Mutating an antibody against a HicA family toxin

The target is a type II toxin-antitoxin system HicA family toxin from Hyellaceae.

Target sequence: MKNRILKSRLSKAGFIRLPRRGKGSHSIWRHPRYLISIIHSGKNNSDAKSYQLKKIQLLLNQINHHD

Starting antibody Fv, with heavy (H:) and light (L:) chains each numbered sequentially: VH: QVQLQQSGAELVRPGTSVKVSCKASGYTSPLITIQWIKQRPGQGLEWIGVIALASGNTDYNANFKGKATLTADKSSSIVYMQLSSLTSDDSAVYFCARHKGGSDEVLAYWGQGTTLTVSS VL: DVVMTQTPLSLPVSLGDQASISCSSSQSLVNYYGITRLHWYLQKPGQSPKLLIYKVSNRYSGVPDRFSGSGSGTYFTLKISRVEAEDLGVYFCSQDIHVTITFGGGTKLEIK

A model of the two together, with the target as the first chain:
Amino acid sequence: MKNRILKSRLSKAGFIRLPRRGKGSHSIWRHPRYLISIIHSGKNNSDAKSYQLKKIQLLLNQINHHD
Amino acid sequence: QVQLQQSGAELVRPGTSVKVSCKASGYTSPLITIQWIKQRPGQGLEWIGVIALASGNTDYNANFKGKATLTADKSSSIVYMQLSSLTSDDSAVYFCARHKGGSDEVLAYWGQGTTLTVSS
Amino acid sequence: DVVMTQTPLSLPVSLGDQASISCSSSQSLVNYYGITRLHWYLQKPGQSPKLLIYKVSNRYSGVPDRFSGSGSGTYFTLKISRVEAEDLGVYFCSQDIHVTITFGGGTKLEIK
């Protein structure tokens, strides 16, 4: 899965990309409703690493959980 | 059923502190945040802050920093709000509320409110 | 903070009338995803606020279809096509595009 698609899923789930700080290719994402933050590295056209996919998928499942 | 049960009404003197509670039940989500909202008699609604039940992470309205302190007991699913240095301006009904998850992500679940009266 | 302004402050009606309540915001309520984060609540005397409309125009579960919401950007309207006695109370608009939630000052819907 391309990092571009994964970042789009974060955005659709309500994460806000914070203004870039420092140097590097990482992006910081914060969810204002759940008070959680993610640091994600990788270029938009590169594939996400499997640990990144698992981490983000787990988090998205938790956020999309309906009571 | 998702429920938020708040502690009972409080009558307190100026200059003291009070701690009120909000117990969350009927949920299975691992991500729970509780919002706190103030309503003075005949007035609108003011957001106080939010606490994440599992982590205890908080965020506050700047107007309530130093006035309100939010804490959580994850094992009992209770959050607490302590109000310090009470004045008559703190007399209000205080609500806890919770966002509905998923794409709806909106404050849909509200506690019944706790009335605080600060009298000299 | 995003300032929310409601008009009117008081809206006297007869049962069966159409009612219209306006809400404006000091900045756009459209988030980075193109979602407009404007919501409507009704608070009856002695009760907690109850969600009516979320994200401008979506009726919450159990809300009658006589309630409708519209608007975009910074200006929004709640309409009630035929006011019933159970609709009386104070209406609030609210925004939550970021962490800080703000509310309009309220509109009291009451009998003439």

All structures and outcomes here come from computed predictions, not from measurements.

If H:E105L were made, would you expect a stronger or weaker binder? Neither; predicted binding is comparable to before. In CDR-H3, H:E105 forms a salt bridge with the target's R33 (unprefixed residues are always the target's). Leucine gives up the charge but lies against both R33 and Y34, while H:H99 loses touch with R33. The added nonpolar contact may offset these losses. The starting design remains the incumbent, our running best.

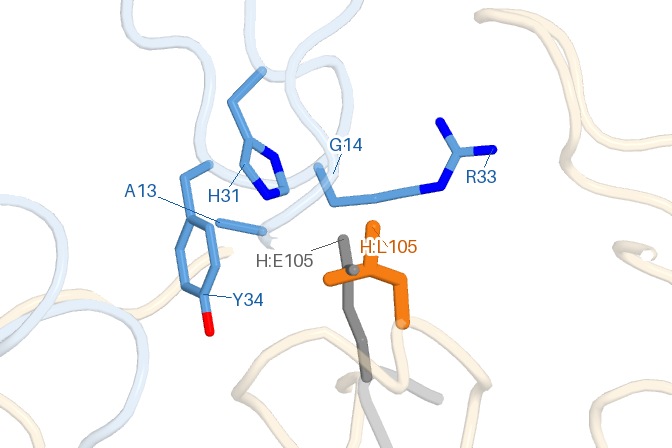
H:E105L beside the target's H31, R33 and Y34, with the old side chain in gray, the new one in orange and target residues in blue. Each close-up shows one of several predicted models, with close polar atoms joined by dashes; only those that persist from model to model count as bonds in the text.

Is H:T28P + H:R98P + H:G102D harmful or helpful? Very harmful, the prediction says, and it is dropped. In the incumbent, H:T28 in CDR-H1 hydrogen-bonds to H65 and D67. In CDR-H3, H:R98 makes a salt bridge with D67, and H:G102 bonds backbone to backbone with I63. The variant cannot be placed reliably on the target, so its contacts are unknown. Proline cannot donate hydrogen bonds and aspartate is less flexible than glycine, so any of the mutations could be responsible.

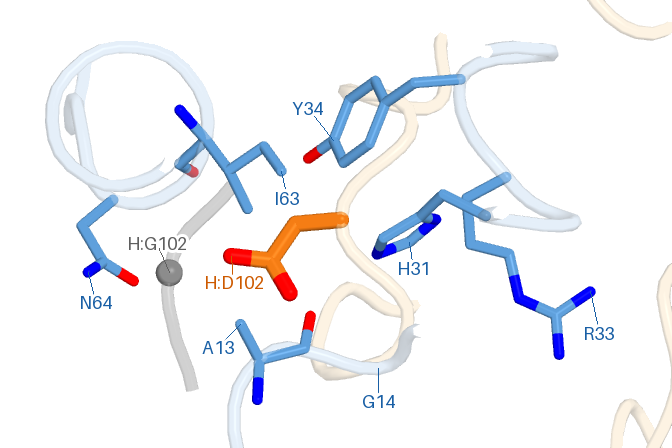
H:G102D near the target's Y34, I63 and N64, with the variant laid onto the earlier design's pose.

Can I order H:Q35W without worrying about losing binding? Yes, binding is predicted to improve. H:Q35, at the end of CDR-H1, only grazes R33, whereas tryptophan rests against it. An aromatic face is a natural partner for arginine, which may explain the gain. Elsewhere, H:N57 and H:Y109 pick up hydrogen bonds to the backbones of L35 and D67, respectively. This becomes the incumbent.

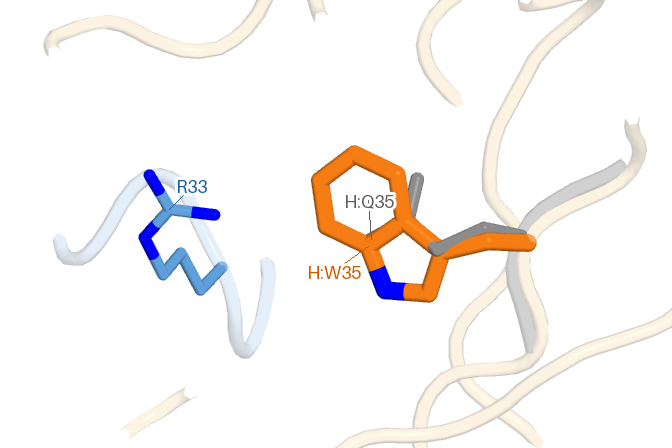
H:Q35W next to the target's R33.

Would H:G101F make a stronger or weaker binder? Weaker, according to the model. H:G101 in CDR-H3 hardly reaches Y34, H65 and H66. Phenylalanine settles against Y34, but H:V2 loses contact with D67, and H:T28 loses its hydrogen bonds to that residue. In this background, the ring seems to cost more at the target's C-terminal tail than it earns. The incumbent stays.

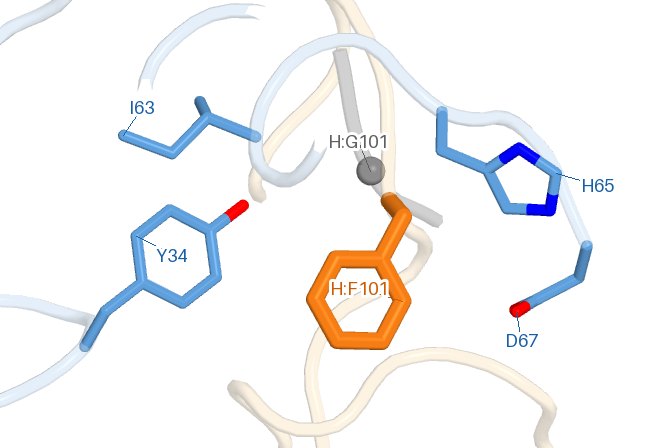
H:G101F among the target's Y34, I63, H65 and D67.

Does H:W35Q + H:N57R + H:G101F hurt or help? It helps, as modelled. Restoring H:Q35 gives up the close contact with R33. In CDR-H2, H:R57 still leans on L35, but loses the asparagine's hydrogen bond and brings a positive charge near R30. H:F101 now touches I63 and D67 as well as Y34, and its backbone bonds to D67. H:S29 trades its contacts with H65 and D67 for a bond to the backbone of Q62.

The phenylalanine that hurt a round ago thus appears better seated with different partners, though we cannot separate the reversion's effect from that of H:N57R. The new incumbent is the starting design with H:N57R + H:G101F.

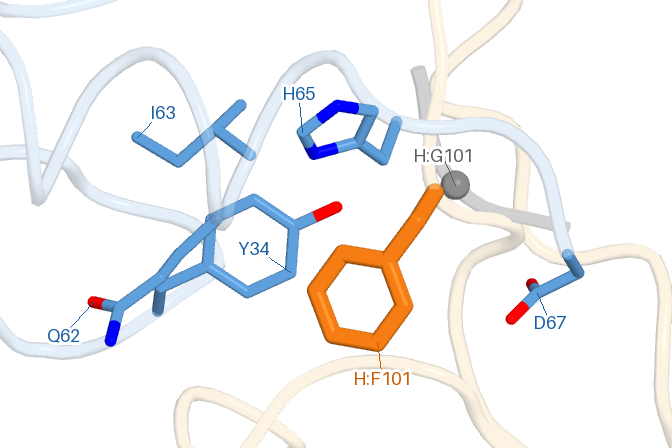
H:G101F in the combined variant, with the target's Y34, Q62, I63, H65 and D67.

Can I order L:V99T without putting binding at risk? Yes, the model expects binding to improve. L:V99 in CDR-L3 touches P32 and L35. Threonine is about the same size, keeps the P32 contact and has a hydroxyl that can bond to that residue's backbone. The new hydrogen bond plausibly outweighs losing both the L35 contact and the salt bridge from H:D59 to R30. L:V99T joins the incumbent.

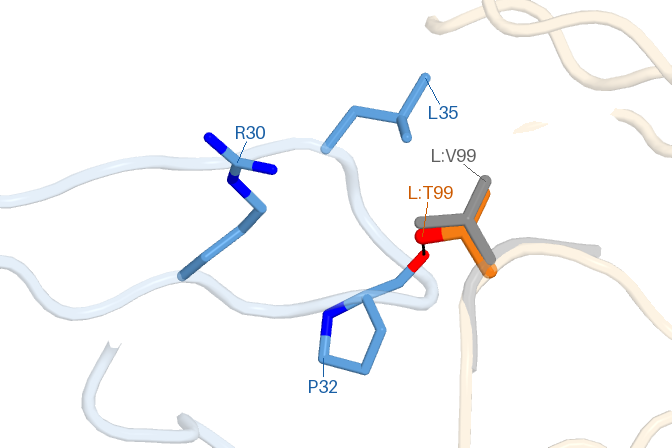
L:V99T beside the target's R30, P32 and L35.

If L:R37E were made, would you call the result stronger or weaker? Much weaker, in the prediction. L:R37 in CDR-L1 lies against R33, positive charge beside positive charge, and glutamate turns that apparent mismatch into a salt bridge. Over in CDR-H1, H:T28 loses its snug fit against H65 and H66 and its bond to the H65 backbone, though it finds another bond to H65. The local contacts do not explain so large a drop. The incumbent keeps L:R37.

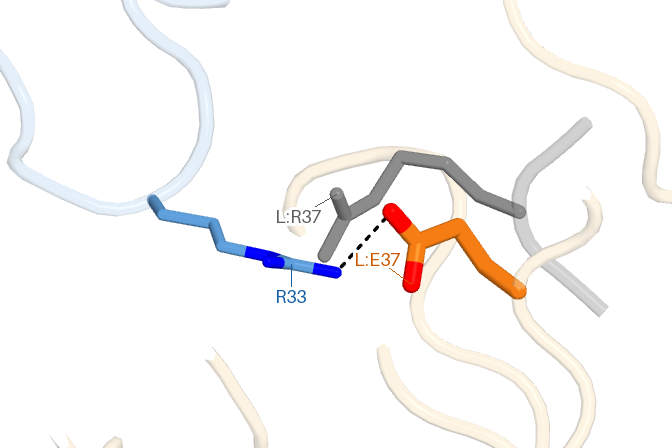
L:R37E next to the target's R33.

Is L:R37I harmful or helpful? Very harmful, going by the model, so it is discarded. Isoleucine removes the like-charge pairing but makes no lasting contact with the target. H:H99 gains a hydrogen bond to R33, and H:T28 again loosens from H65 and H66. Since acidic and nonpolar replacements both fare badly, arginine probably offers something specific, perhaps the reach to lie along R33 or support for nearby antibody loops.

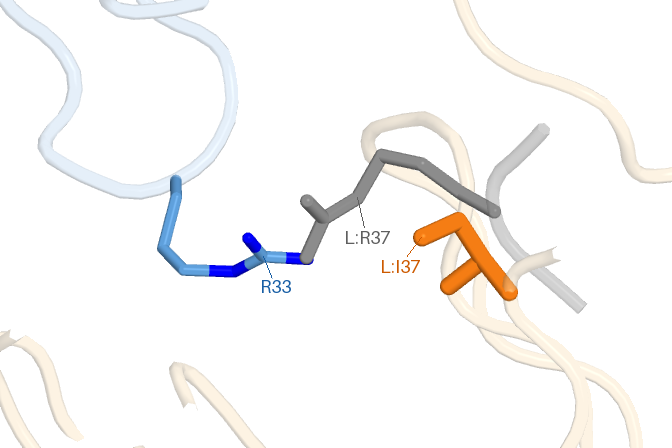
L:R37I with the target's R33.

Could I order H:G26K + H:Q35Y + H:H99Y and count on keeping binding? No, predicted binding drops. In CDR-H1, H:G26 only brushes D67 and lysine finds no stable partner, while H:Y35 gains a hydrogen bond to the R33 backbone. In CDR-H3, H:H99 touches both R33 and Y34, but tyrosine keeps only R33. H:T28 loosens too. The lost contacts may outweigh the new bond, but no single mutation can be blamed, and none is kept.

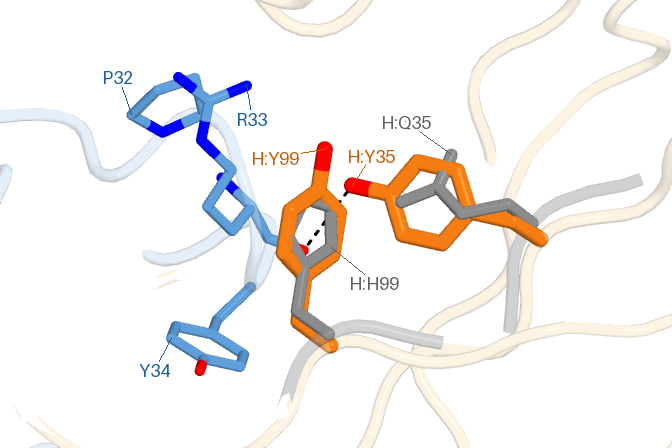
H:H99Y and H:Q35Y around the target's P32, R33 and Y34.

Would you expect H:F101I to give a stronger or weaker binder? The computed answer is weaker. Isoleucine preserves the contacts with Y34 and D67, including the backbone hydrogen bond, but no longer reaches I63. H:L31 and H:T33 gain contacts with Y34 and L35, respectively, while H:T28 loosens. In this background, it seems to take the longer aromatic side chain to span the gap from Y34 to the helix carrying I63. H:F101 stays.

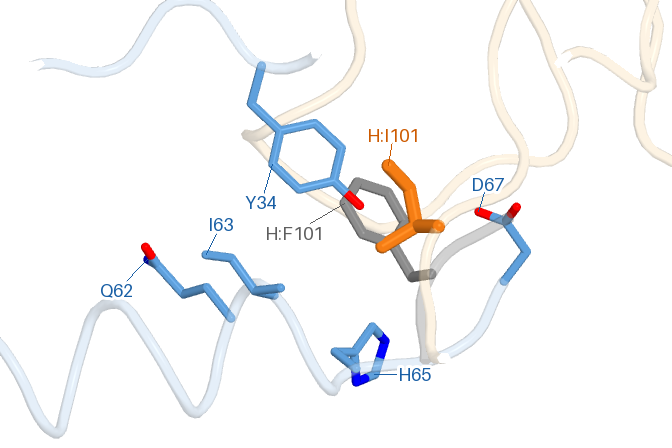
H:F101I among the target's Y34, Q62, I63, H65 and D67.

Is H:E105S harmful or helpful? Neither, apparently; predicted binding is about the same. In the current incumbent, H:E105 bonds to H31, lies against R33 and Y34, and salt-bridges R33. Serine exchanges all that for a hydrogen bond to Y34, and H:T28 loses contact with H66. Together with the earlier leucine, this suggests the salt bridge is dispensable, perhaps because water competes for those charges. The incumbent is unchanged.

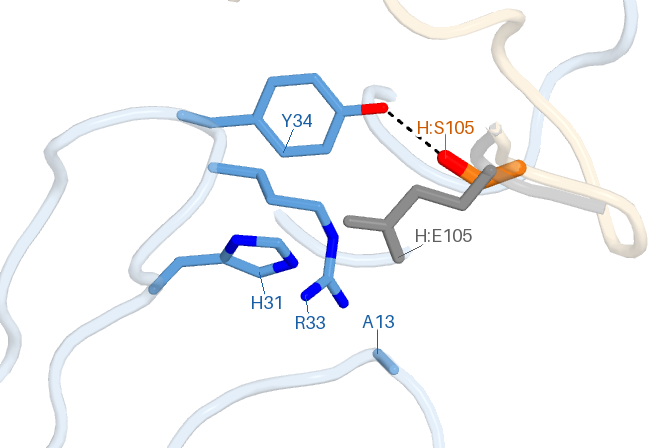
H:E105S near the target's A13, H31, R33 and Y34.

Can I order H:E105W without worrying about binding? No, the model suggests it falls. Tryptophan presses against G14, H31 and R33, but gives up the glutamate's polar bonds and its Y34 contact, and H:T28 loosens again. Lost charge is an unlikely explanation, since leucine and serine are tolerated. More likely, the bulky ring shifts how the antibody sits. We keep H:E105.

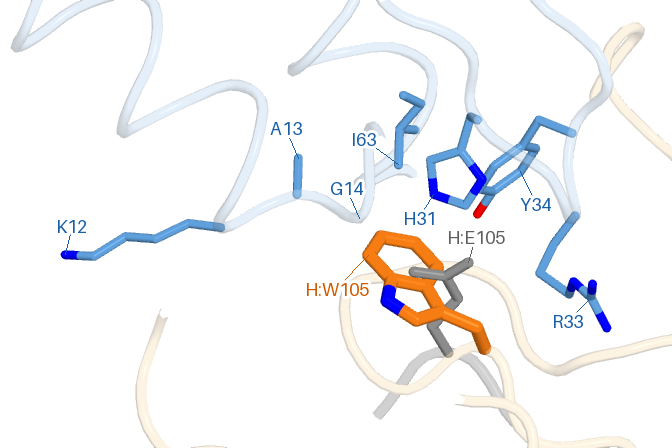
H:E105W beside the target's G14, H31, R33 and Y34.

If L:I97H were made, would the binder be stronger or weaker? Weaker, as computed, so the incumbent holds. Both side chains at this CDR-L3 position sit at the fringe of P32 and R33. Elsewhere, H:E105 gains a bond to Y34 and L:Y33 gains one to S8, while H:T28 loosens. That loosening follows mutations at widely separated sites, so it says little about this one. The contacts leave the drop unexplained, though isoleucine may help shape its own loop.

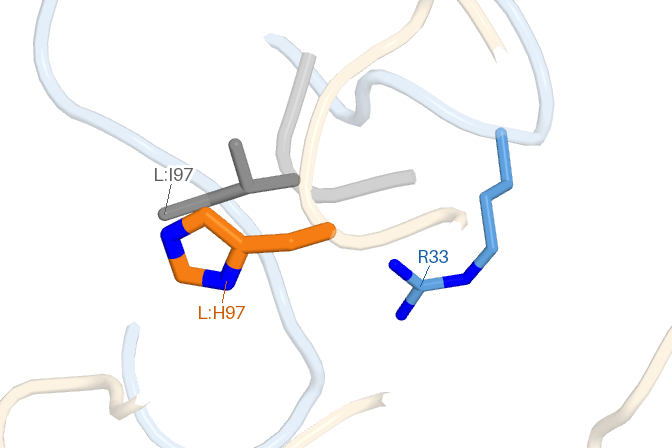
L:I97H near the target's R33.

Does L:T99W hurt or help? It hurts predicted binding badly. Tryptophan covers P32 and R33 but loses the threonine's hydrogen bond to the P32 backbone. L:Y33 gains a bond to the G14 backbone, and H:T28 loosens. With threonine ahead of valine and far ahead of tryptophan, this spot appears to suit a small side chain that can donate a hydrogen bond. L:T99 stays.

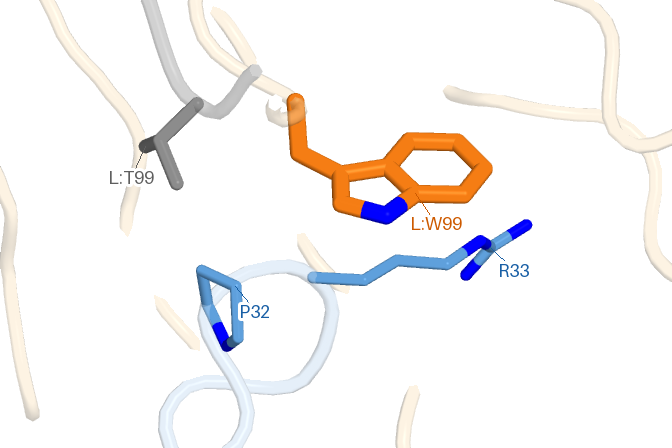
L:T99W with the target's P32 and R33, with the old binder laid onto the new pose.

Can I order H:K100R without fear of losing binding? Yes, predicted binding holds steady. Lysine and arginine at this CDR-H3 position both make only glancing contact with Y34 and D67. H:E105 swaps its bond to H31 for one to Y34, and H:T28 slips off H66. Keeping the same charge at a peripheral site seems to matter little, and the incumbent remains.

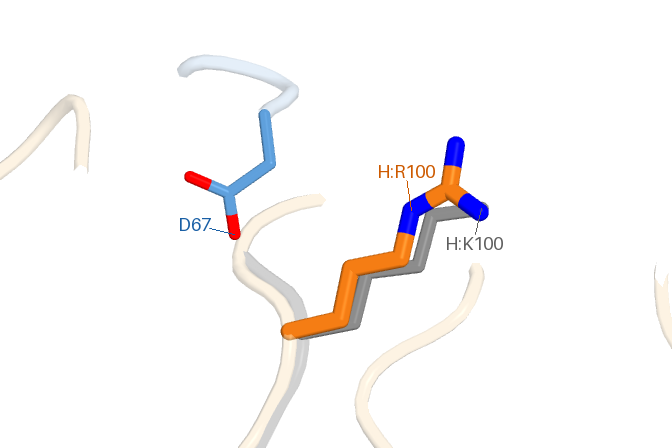
H:K100R near the target's D67.

Would you call the result of L:D96E a stronger or weaker binder? Weaker, the model says. L:D96 in CDR-L3 hydrogen-bonds to R33 through its own backbone. With glutamate, that bond disappears and little contact remains. H:D59 regains its salt bridge with R30, while H:T28 loosens. The charge is unchanged, so the longer side chain may be nudging the backbone out of position. The mutation is set aside.

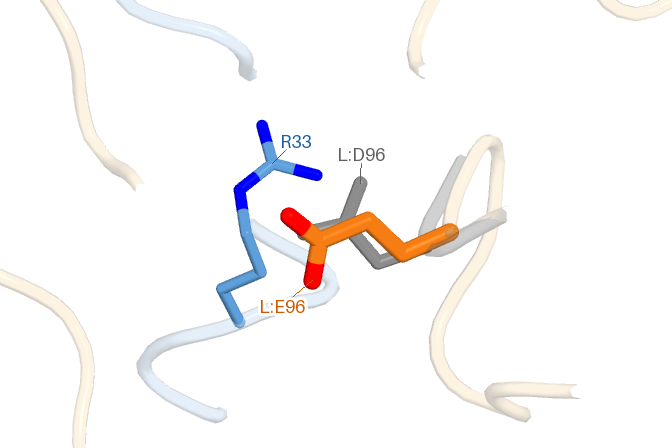
L:D96E next to the target's R33.

Is H:L31V harmful or helpful? Neither, as far as the prediction can tell. H:L31 in CDR-H1 nestles among I36, L59, Q62 and I63. The shorter valine retains I36 and Q62, while H:R57 gains a hydrogen bond to S37 that may make up the difference. This mostly nonpolar patch seems to accept either side chain, and the incumbent stays.

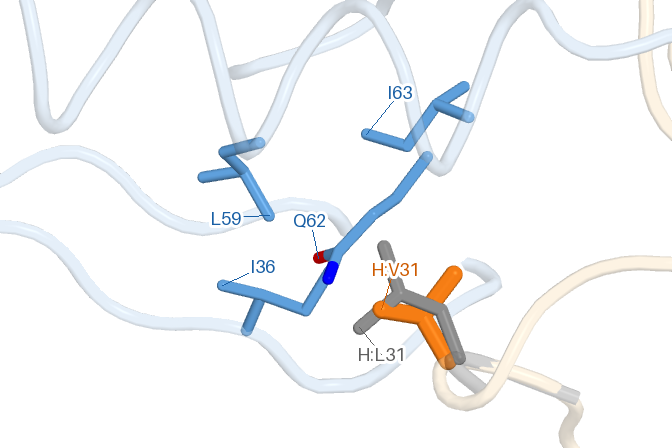
H:L31V among the target's I36, L59, Q62 and I63.

The best design overall is the starting antibody with H:N57R + H:G101F + L:V99T. It is predicted to bind far better than the start, and its interface is modelled with confidence.

Final sequences: VH: QVQLQQSGAELVRPGTSVKVSCKASGYTSPLITIQWIKQRPGQGLEWIGVIALASGRTDYNANFKGKATLTADKSSSIVYMQLSSLTSDDSAVYFCARHKFGSDEVLAYWGQGTTLTVSS VL: DVVMTQTPLSLPVSLGDQASISCSSSQSLVNYYGITRLHWYLQKPGQSPKLLIYKVSNRYSGVPDRFSGSGSGTYFTLKISRVEAEDLGVYFCSQDIHTTITFGGGTKLEIK

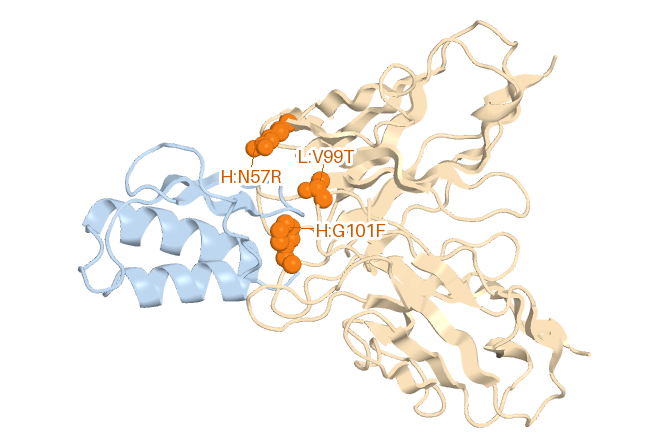
The whole final complex, with the target in pale blue, the binder in pale orange and side chains that differ from the start as orange spheres.

So what does this target want? The predictions favor a binder that holds both the P32 to L35 stretch and the C-terminal helix and tail. Around P32 and R33, they favor a small hydrogen-bond donor at L:T99, the short acid at L:D96 and arginine at L:R37, despite its like charge. H:T33 bonds to the R33 backbone, H:H99 touches R33 and Y34, and H:V50 and H:R57 cover L35. An aromatic ring at H:F101 links Y34 to I63, though it is favored alongside H:Q35 and H:R57 and disfavored with H:W35 and H:N57. Leucine or valine at H:L31 serves the patch by I36. H:T28, H:R98 and H:G102 hold I63 and the tail with polar bonds, although they were only ever changed together.

The predictions tolerate arginine at H:K100 and leucine or serine at H:E105. They argue against tryptophan at H:E105 or L:T99, histidine at L:I97, lengthening L:D96, and replacing L:R37 just to tidy up the charges around R33.